Mutations in an antibody Fv modelled against a GNAT family acetyltransferase

The starting design was an antibody Fv set against an actinomycete acetyltransferase of the GNAT family. All structures and binding outcomes here are predictions, with no affinity measurements behind them.

Target sequence: MIHRVSAAEPRLLTLAVRRFGGGGTGAAAFTATPGTIAFVAADGDDVQGWCWGYLLPRPDGTSMLYLHNLEVAPQHRRRGVGRGLLSAFLQAGVRAGARTMFLITGEHNTAARRLYESMGAGLATQGPTVNYWFVLPATE

Starting design: VH: QVQLKESGPGLVAPSQSLSITCTVSGFSVTSYNVHWVRQPPGKGLEWLGVIYQTGGTDYNSALMSRLSINRDNSKSQVFLKLNSLQTDDTAIYYCARLLMSGFLGLAYWGQGTLVTVSA VL: DIQMTQSPASLSASVGETVTITCRASENIYNLLAWYQHKQGKSPQLLVYNADLLAEGVPSRFSGSGSGTQFSLKINSLQPEDFGSYYCQHSLSEPYTFGGGTKLEIK

This is the structural model for those sequences.
Amino acid sequence: MIHRVSAAEPRLLTLAVRRFGGGGTGAAAFTATPGTIAFVAADGDDVQGWCWGYLLPRPDGTSMLYLHNLEVAPQHRRRGVGRGLLSAFLQAGVRAGARTMFLITGEHNTAARRLYESMGAGLATQGPTVNYWFVLPATE
Amino acid sequence: QVQLKESGPGLVAPSQSLSITCTVSGFSVTSYNVHWVRQPPGKGLEWLGVIYQTGGTDYNSALMSRLSINRDNSKSQVFLKLNSLQTDDTAIYYCARLLMSGFLGLAYWGQGTLVTVSA
Amino acid sequence: DIQMTQSPASLSASVGETVTITCRASENIYNLLAWYQHKQGKSPQLLVYNADLLAEGVPSRFSGSGSGTQFSLKINSLQPEDFGSYYCQHSLSEPYTFGGGTKLEIK
């Protein structure tokens, strides 16, 4: 089953954070934040995969979708869980008015690239891009 | 305007090879996956294969030993080749494109081309 | 391979009736299902994708529903142009097989 996680019932997201993210208590706060979207694939408490990201409003009144993470547990790979999660995430974005989606994956992550390309994703039309990171100081 | 058009041989003898060209306009073959589908007389639709934006392919497992899909990006063409033809390969052959990325419905179809395999 | 079982194989109905066509997948395909209309001598036309999203230009009397292994296409208030064949197709993994089809005929 693929479940959309909500602020009212963040339990499956907490389990997924435990399974894939090493623990933490941020699931409820994440789901309560406007514009967040998360799905968990699970059979009861057996978390098989998850995805999460954001609906991003733009100044022109349109929205776009950003998929930040999609992971499937090794024992559940190649069974369509990743496609199911991605499809659910995309559908949620369409229903929320998003017109495009982007994501970033490692150039050599062949499994992830195959998933996205098989679902019809294309590379950025402006050509190759690079990703820069700033590390920001902690606040007091 | 998105358009696809199949061009095929019409009549082909058994044991020969079938070649069908799908000529597209209104989009780039490197921007959308292109699928091939056929319909034998009196039967339903049968998915044959796909060429992905990257040039990779996947095929119906029942046909993969005889089937290949290639493309020529500069001519906006996708090619279907089916070897060792049998009479039950008689069908209308279609090429088709996805509605949009991420949504796997086939929204744009060619008109189809009938191929008859007969001695 | 994933088998798609459509029912009924054929159906007779009158203009103005409401009909439902079903499609069952041999394994969980989530919402990765499309519905097509195919009239003889014409190319197939996409009606519904991702189980319940209506393709542009398709009349609102068409609706899709379901998830997992059980799916339906509902046509409210049939019109003369709705008679023809209907197919489901999954897109979980290759091969992306079609159902066997449902022929909708005028009564």

Numbering runs sequentially along each chain; binder residues are marked VH or VL, and unmarked residues are the target's. The Fv straddled two target helices. VH covered E117, S118, M119 and the loop beginning at G120, while VH F103 reached across to L90 and V94. VL lay along the other helix, hydrogen-bonding to R83, S87 and Q91, with VL Y30 against I2, V81 and G84. Each trial mutated the template, meaning the best design up to that point.

1. VH T54V with VH G102F left predicted binding about level. In CDR-H2, valine rested on E117 as threonine had. In CDR-H3, the new ring met L90 and V94, but the glycine's backbone hydrogen bond to M119 disappeared and VH F103 lost L90. Added hydrophobic contact may have offset these losses. Neither mutation was kept.

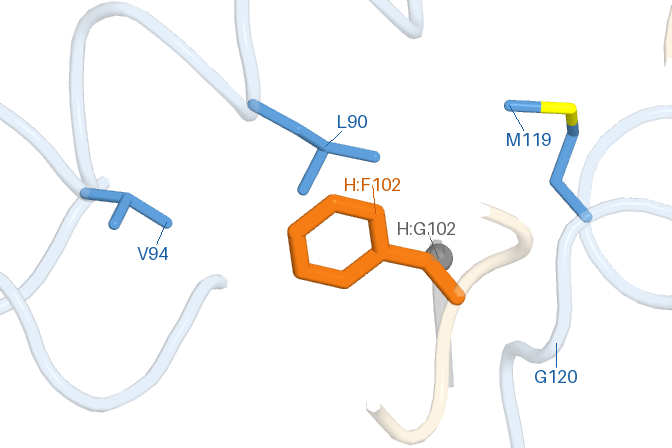
VH G102F with target L90, V94, M119 and G120, showing the old side chain in gray, the new in orange and target residues in blue. Throughout, dashed lines are the polar contacts of just the one model drawn; the text goes by what most predictions agree on, which may be fewer bonds.

2. VH N33Y, VH T54H and VL L32Y together brought a large predicted loss and were discarded. The original residues had bonded to the S118 backbone, leaned on E117, and contacted R83 and S87, respectively. The mutant could not be placed reliably on the target. Crowding by the larger rings is plausible, but no single mutation could be blamed.

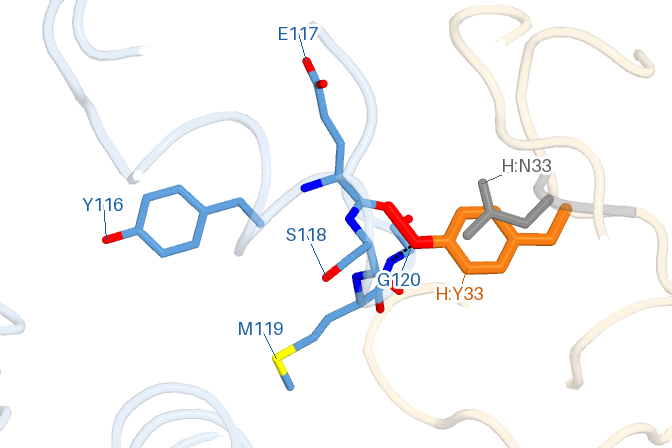
VH N33Y beside target Y116, E117, S118, M119 and G120.

3. VH L98M was predicted to improve binding and entered the template. This CDR-H3 leucine had only grazed M119 and G120, whereas methionine settled against G120. Its flexible, unbranched chain probably fitted better over the exposed glycine backbone. VH T54 also gained a hydrogen bond to E117, although VL N31 and VL L32 lost contact with S87.

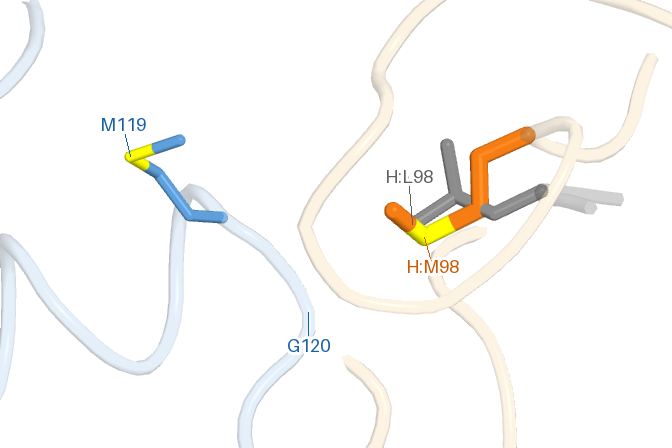
VH L98M near target M119 and G120.

4. With VL L92A, computed binding hardly moved, and the template stood. Alanine gave up this CDR-L3 leucine's contact with G80 but retained the backbone hydrogen bond to R83. VL Y30 now touched G80, perhaps compensating.

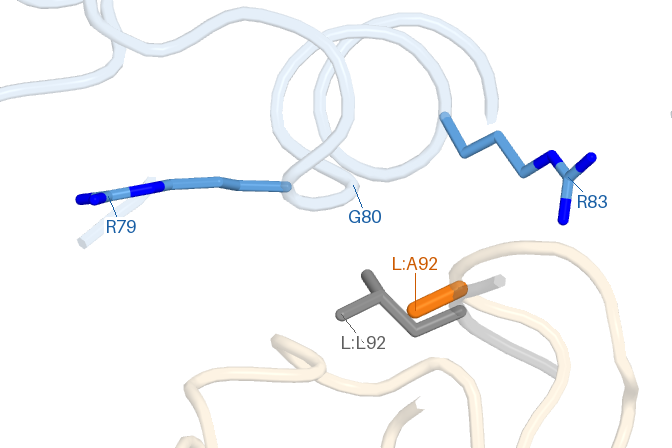
VL L92A with target R79, G80 and R83.

5. The calculation strongly disfavored VL L32H combined with VL L92Y, and both were dropped. The leucines had lain against R83 and G80, respectively, and no dependable binding arrangement emerged without them. Rigid, polar rings may have fitted poorly around the start of this helix.

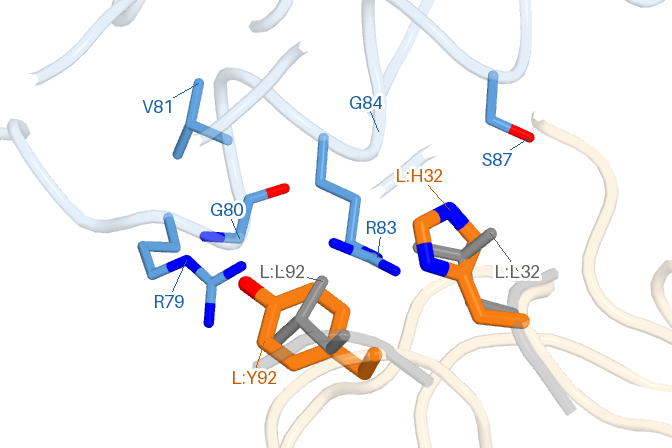
VL L92Y and VL L32H among target R79, G80, V81, R83, G84 and S87.

6. VL S91L and VL Y96F, both in CDR-L3, made little predicted difference and were not retained. VL position 91 stayed marginal to R83, while removing the tyrosine hydroxyl eliminated its hydrogen bond to that arginine. Several VH hydrogen bonds also went, but VL N31 and VL L32 regained S87, possibly balancing the exchange.

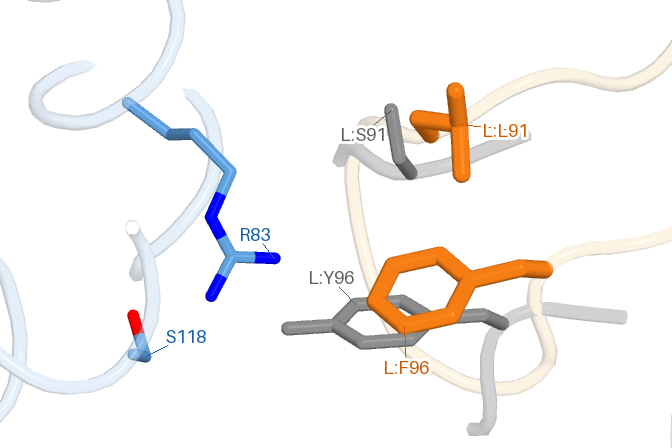
VL Y96F and VL S91L with target R83 and S118.

7. VH M98Q was predicted to impair binding, so methionine remained. Glutamine traded contact with G120 for a hydrogen bond to the S118 backbone. Meanwhile, VH Q53 and VH S101 lost their bonds to G120, and VH T54 its bond to E117. Burying an amide here apparently cost more than the new bond repaid.

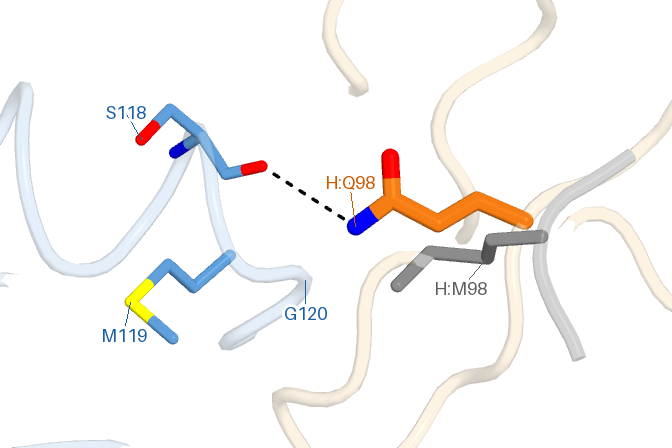
VH M98Q beside target S118, M119 and G120.

8. VH F103Y, VL L53M and VL L92M produced neither a clear predicted gain nor a loss, leaving the template unchanged. Tyrosine sat more loosely on V94 than phenylalanine had, and the CDR-L2 methionine only brushed Q91, where leucine had rested. VL M92 preserved both the G80 contact and the backbone bond to R83.

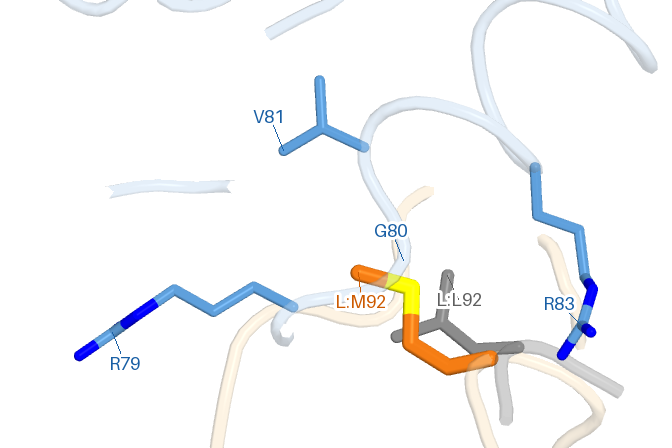
VL L92M near target R79, G80, V81 and R83.

9. VH Y52F with VL S93T gave a large predicted gain, and both were carried forward. In CDR-H2, phenylalanine covered E117 and S118 as tyrosine had, and the VH T57 backbone gained a hydrogen bond to R114. In CDR-L3, threonine lightly touched R78, R79 and G80 as well as R83. Shedding a hydroxyl may have eased burial of the ring, but these modest changes did not fully explain the gain, and neither mutation was tested alone.

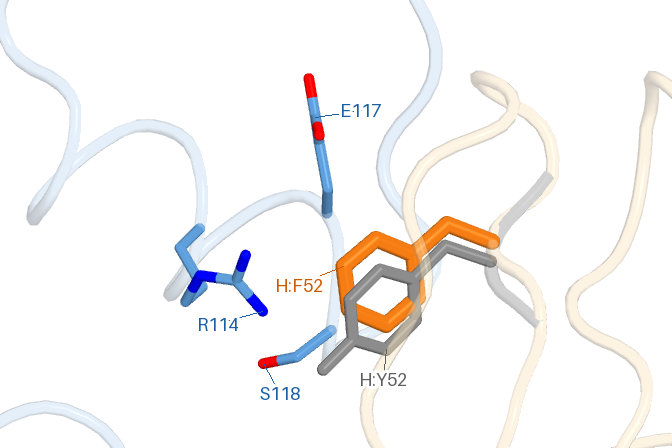
VH Y52F with target R114, E117 and S118.

10. Computed binding stayed much the same with VL S91N, which was set aside. Asparagine, like serine, scarcely reached R83, suggesting that this side chain contributed little directly.

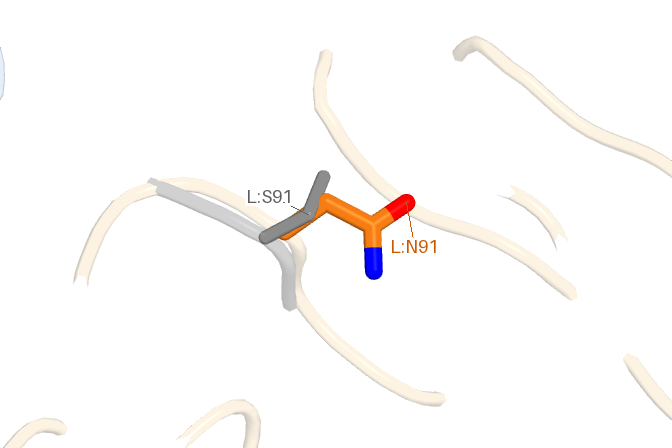
VL S91N, with no target residue close enough to be drawn.

11. VH G102V, VL Y30Q and VL Y96F sent computed binding sharply down, and none was kept. The template had relied on these positions for the M119 backbone bond, CDR-L1 contact with M1, I2 and G84, and a hydrogen bond to R83. The mutant's placement was uncertain. Since VL Y96F and a larger residue at VH 102 had been tolerated in other combinations, losing the VL Y30 ring was a reasonable suspect, though valine's branching could also have strained CDR-H3.

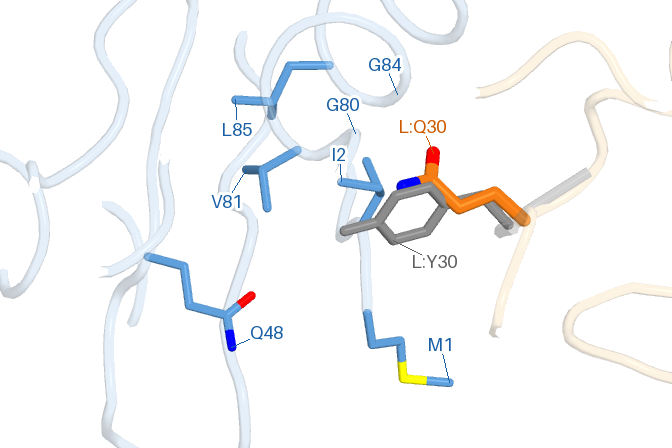
VL Y30Q amid target M1, I2, Q48, G80, V81, G84 and L85.

12. VL L32G was disfavored by the calculation, and leucine was retained. This CDR-L1 side chain had lain against R83, whereas glycine made no lasting target contact. Its removal probably left the arginine's aliphatic stem less well supported.

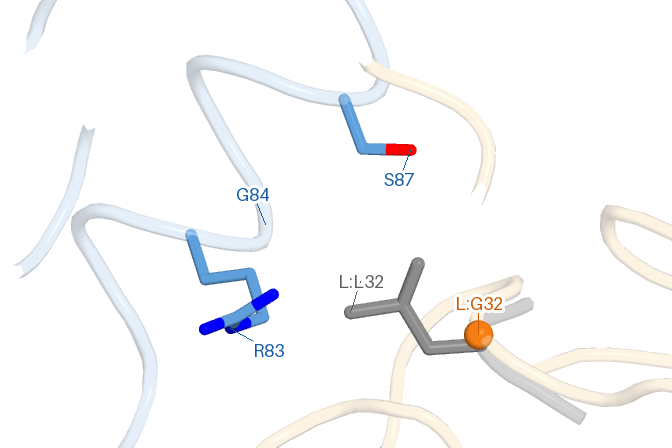
VL L32G facing target R83, G84 and S87.

13. VL N31D, VL L53T and VL L92A were together favored by the calculation, giving a new template. In CDR-L1, aspartate hydrogen-bonded to S87 as well as Q91, the asparagine's partner; a carboxylate is a good acceptor for both. Threonine lost the leucine's faint contact with Q91, and alanine again ceded G80 to VL Y30. VL E27 also formed a salt bridge with R79. VL L92A alone had been neutral earlier, so aspartate was a plausible contributor, although its effect was not isolated.

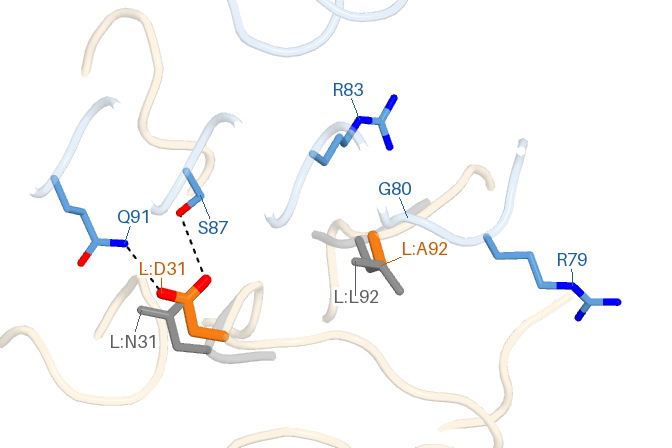
VL L92A and VL N31D with target R79, G80, R83, S87 and Q91.

14. VL D31E with VL L32F caused a large predicted loss, and the template was kept. Glutamate still bonded to S87 and Q91, and phenylalanine extended the leucine's R83 contact to G84 and S87. However, VL Y30 lost G84, VL N50 lost Q91 and VH F103 lost V94. The larger pair may have wedged neighboring residues away from the helix.

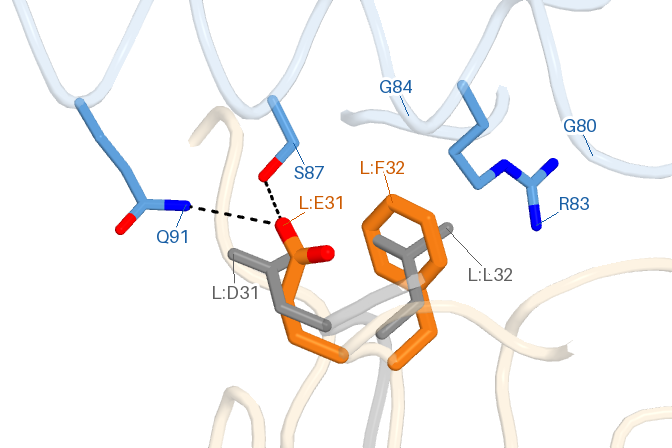
VL L32F and VL D31E along target G80, R83, G84, S87 and Q91.

15. VL E94Y was predicted to impair binding severely and was not adopted. The CDR-L3 glutamate had formed a salt bridge with R83, and the tyrosine variant yielded no trustworthy complex. Lost charge pairing was the likely cause, perhaps compounded by the ring's bulk.

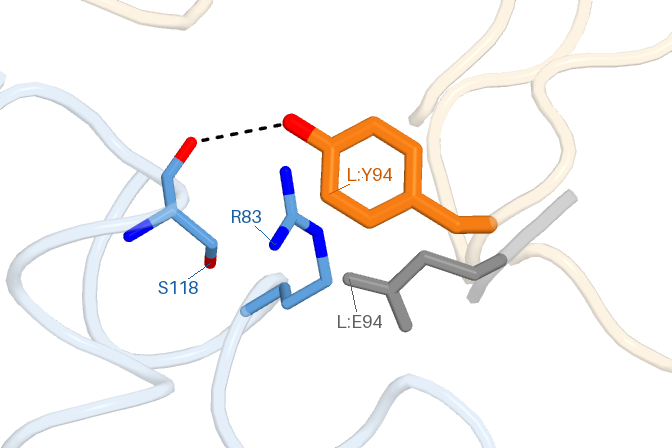
VL E94Y near target R83 and S118.

16. VH T57V had no appreciable effect on computed binding, and threonine stayed. This CDR-H2 position bonded to R114 through its backbone, an interaction that the similarly shaped valine preserved.

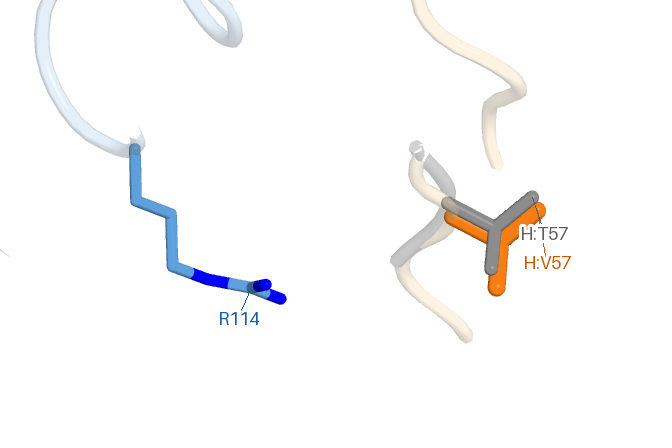
VH T57V beside target R114.

The best design was that of trial 13, carrying VH Y52F and L98M with VL N31D, L53T, L92A and S93T. Its interface was modelled with confidence, and its predicted binding was far better than at the start.

Final design: VH: QVQLKESGPGLVAPSQSLSITCTVSGFSVTSYNVHWVRQPPGKGLEWLGVIFQTGGTDYNSALMSRLSINRDNSKSQVFLKLNSLQTDDTAIYYCARMLMSGFLGLAYWGQGTLVTVSA VL: DIQMTQSPASLSASVGETVTITCRASENIYDLLAWYQHKQGKSPQLLVYNADTLAEGVPSRFSGSGSGTQFSLKINSLQPEDFGSYYCQHSATEPYTFGGGTKLEIK

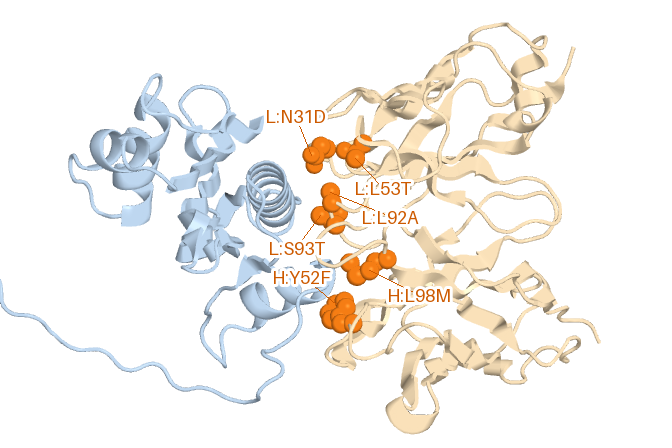
The final complex, with the target in pale blue, the binder in pale orange and side chains that differ from the start as orange spheres.

The predictions favored a binder that surrounded target R83, with an acidic partner at VL 94, leucine at VL 32 and backbone hydrogen bonds from CDR-L3. Along the same helix, the best design offered S87 and Q91 a short acceptor, VL D31, and laid the VL Y30 ring over I2, G80, V81 and G84. Across the site, methionine at VH 98 was preferred against G120. It was accompanied by VH F52 over E117 and S118, and by VH N33, Q53, S101 and G102 bonding to the target backbone. VL E27 and VH D58 paired with R79 and R114.

VL 91, VL 92 and VH 57 tolerated some variation. The calculations argued against glutamine at VH 98, tyrosine in place of VL E94, and glycine at VL 32. Every design with a ring at VL 32 also fared far worse, though always alongside other mutations, so a medium-sized aliphatic side chain remained the favored choice there.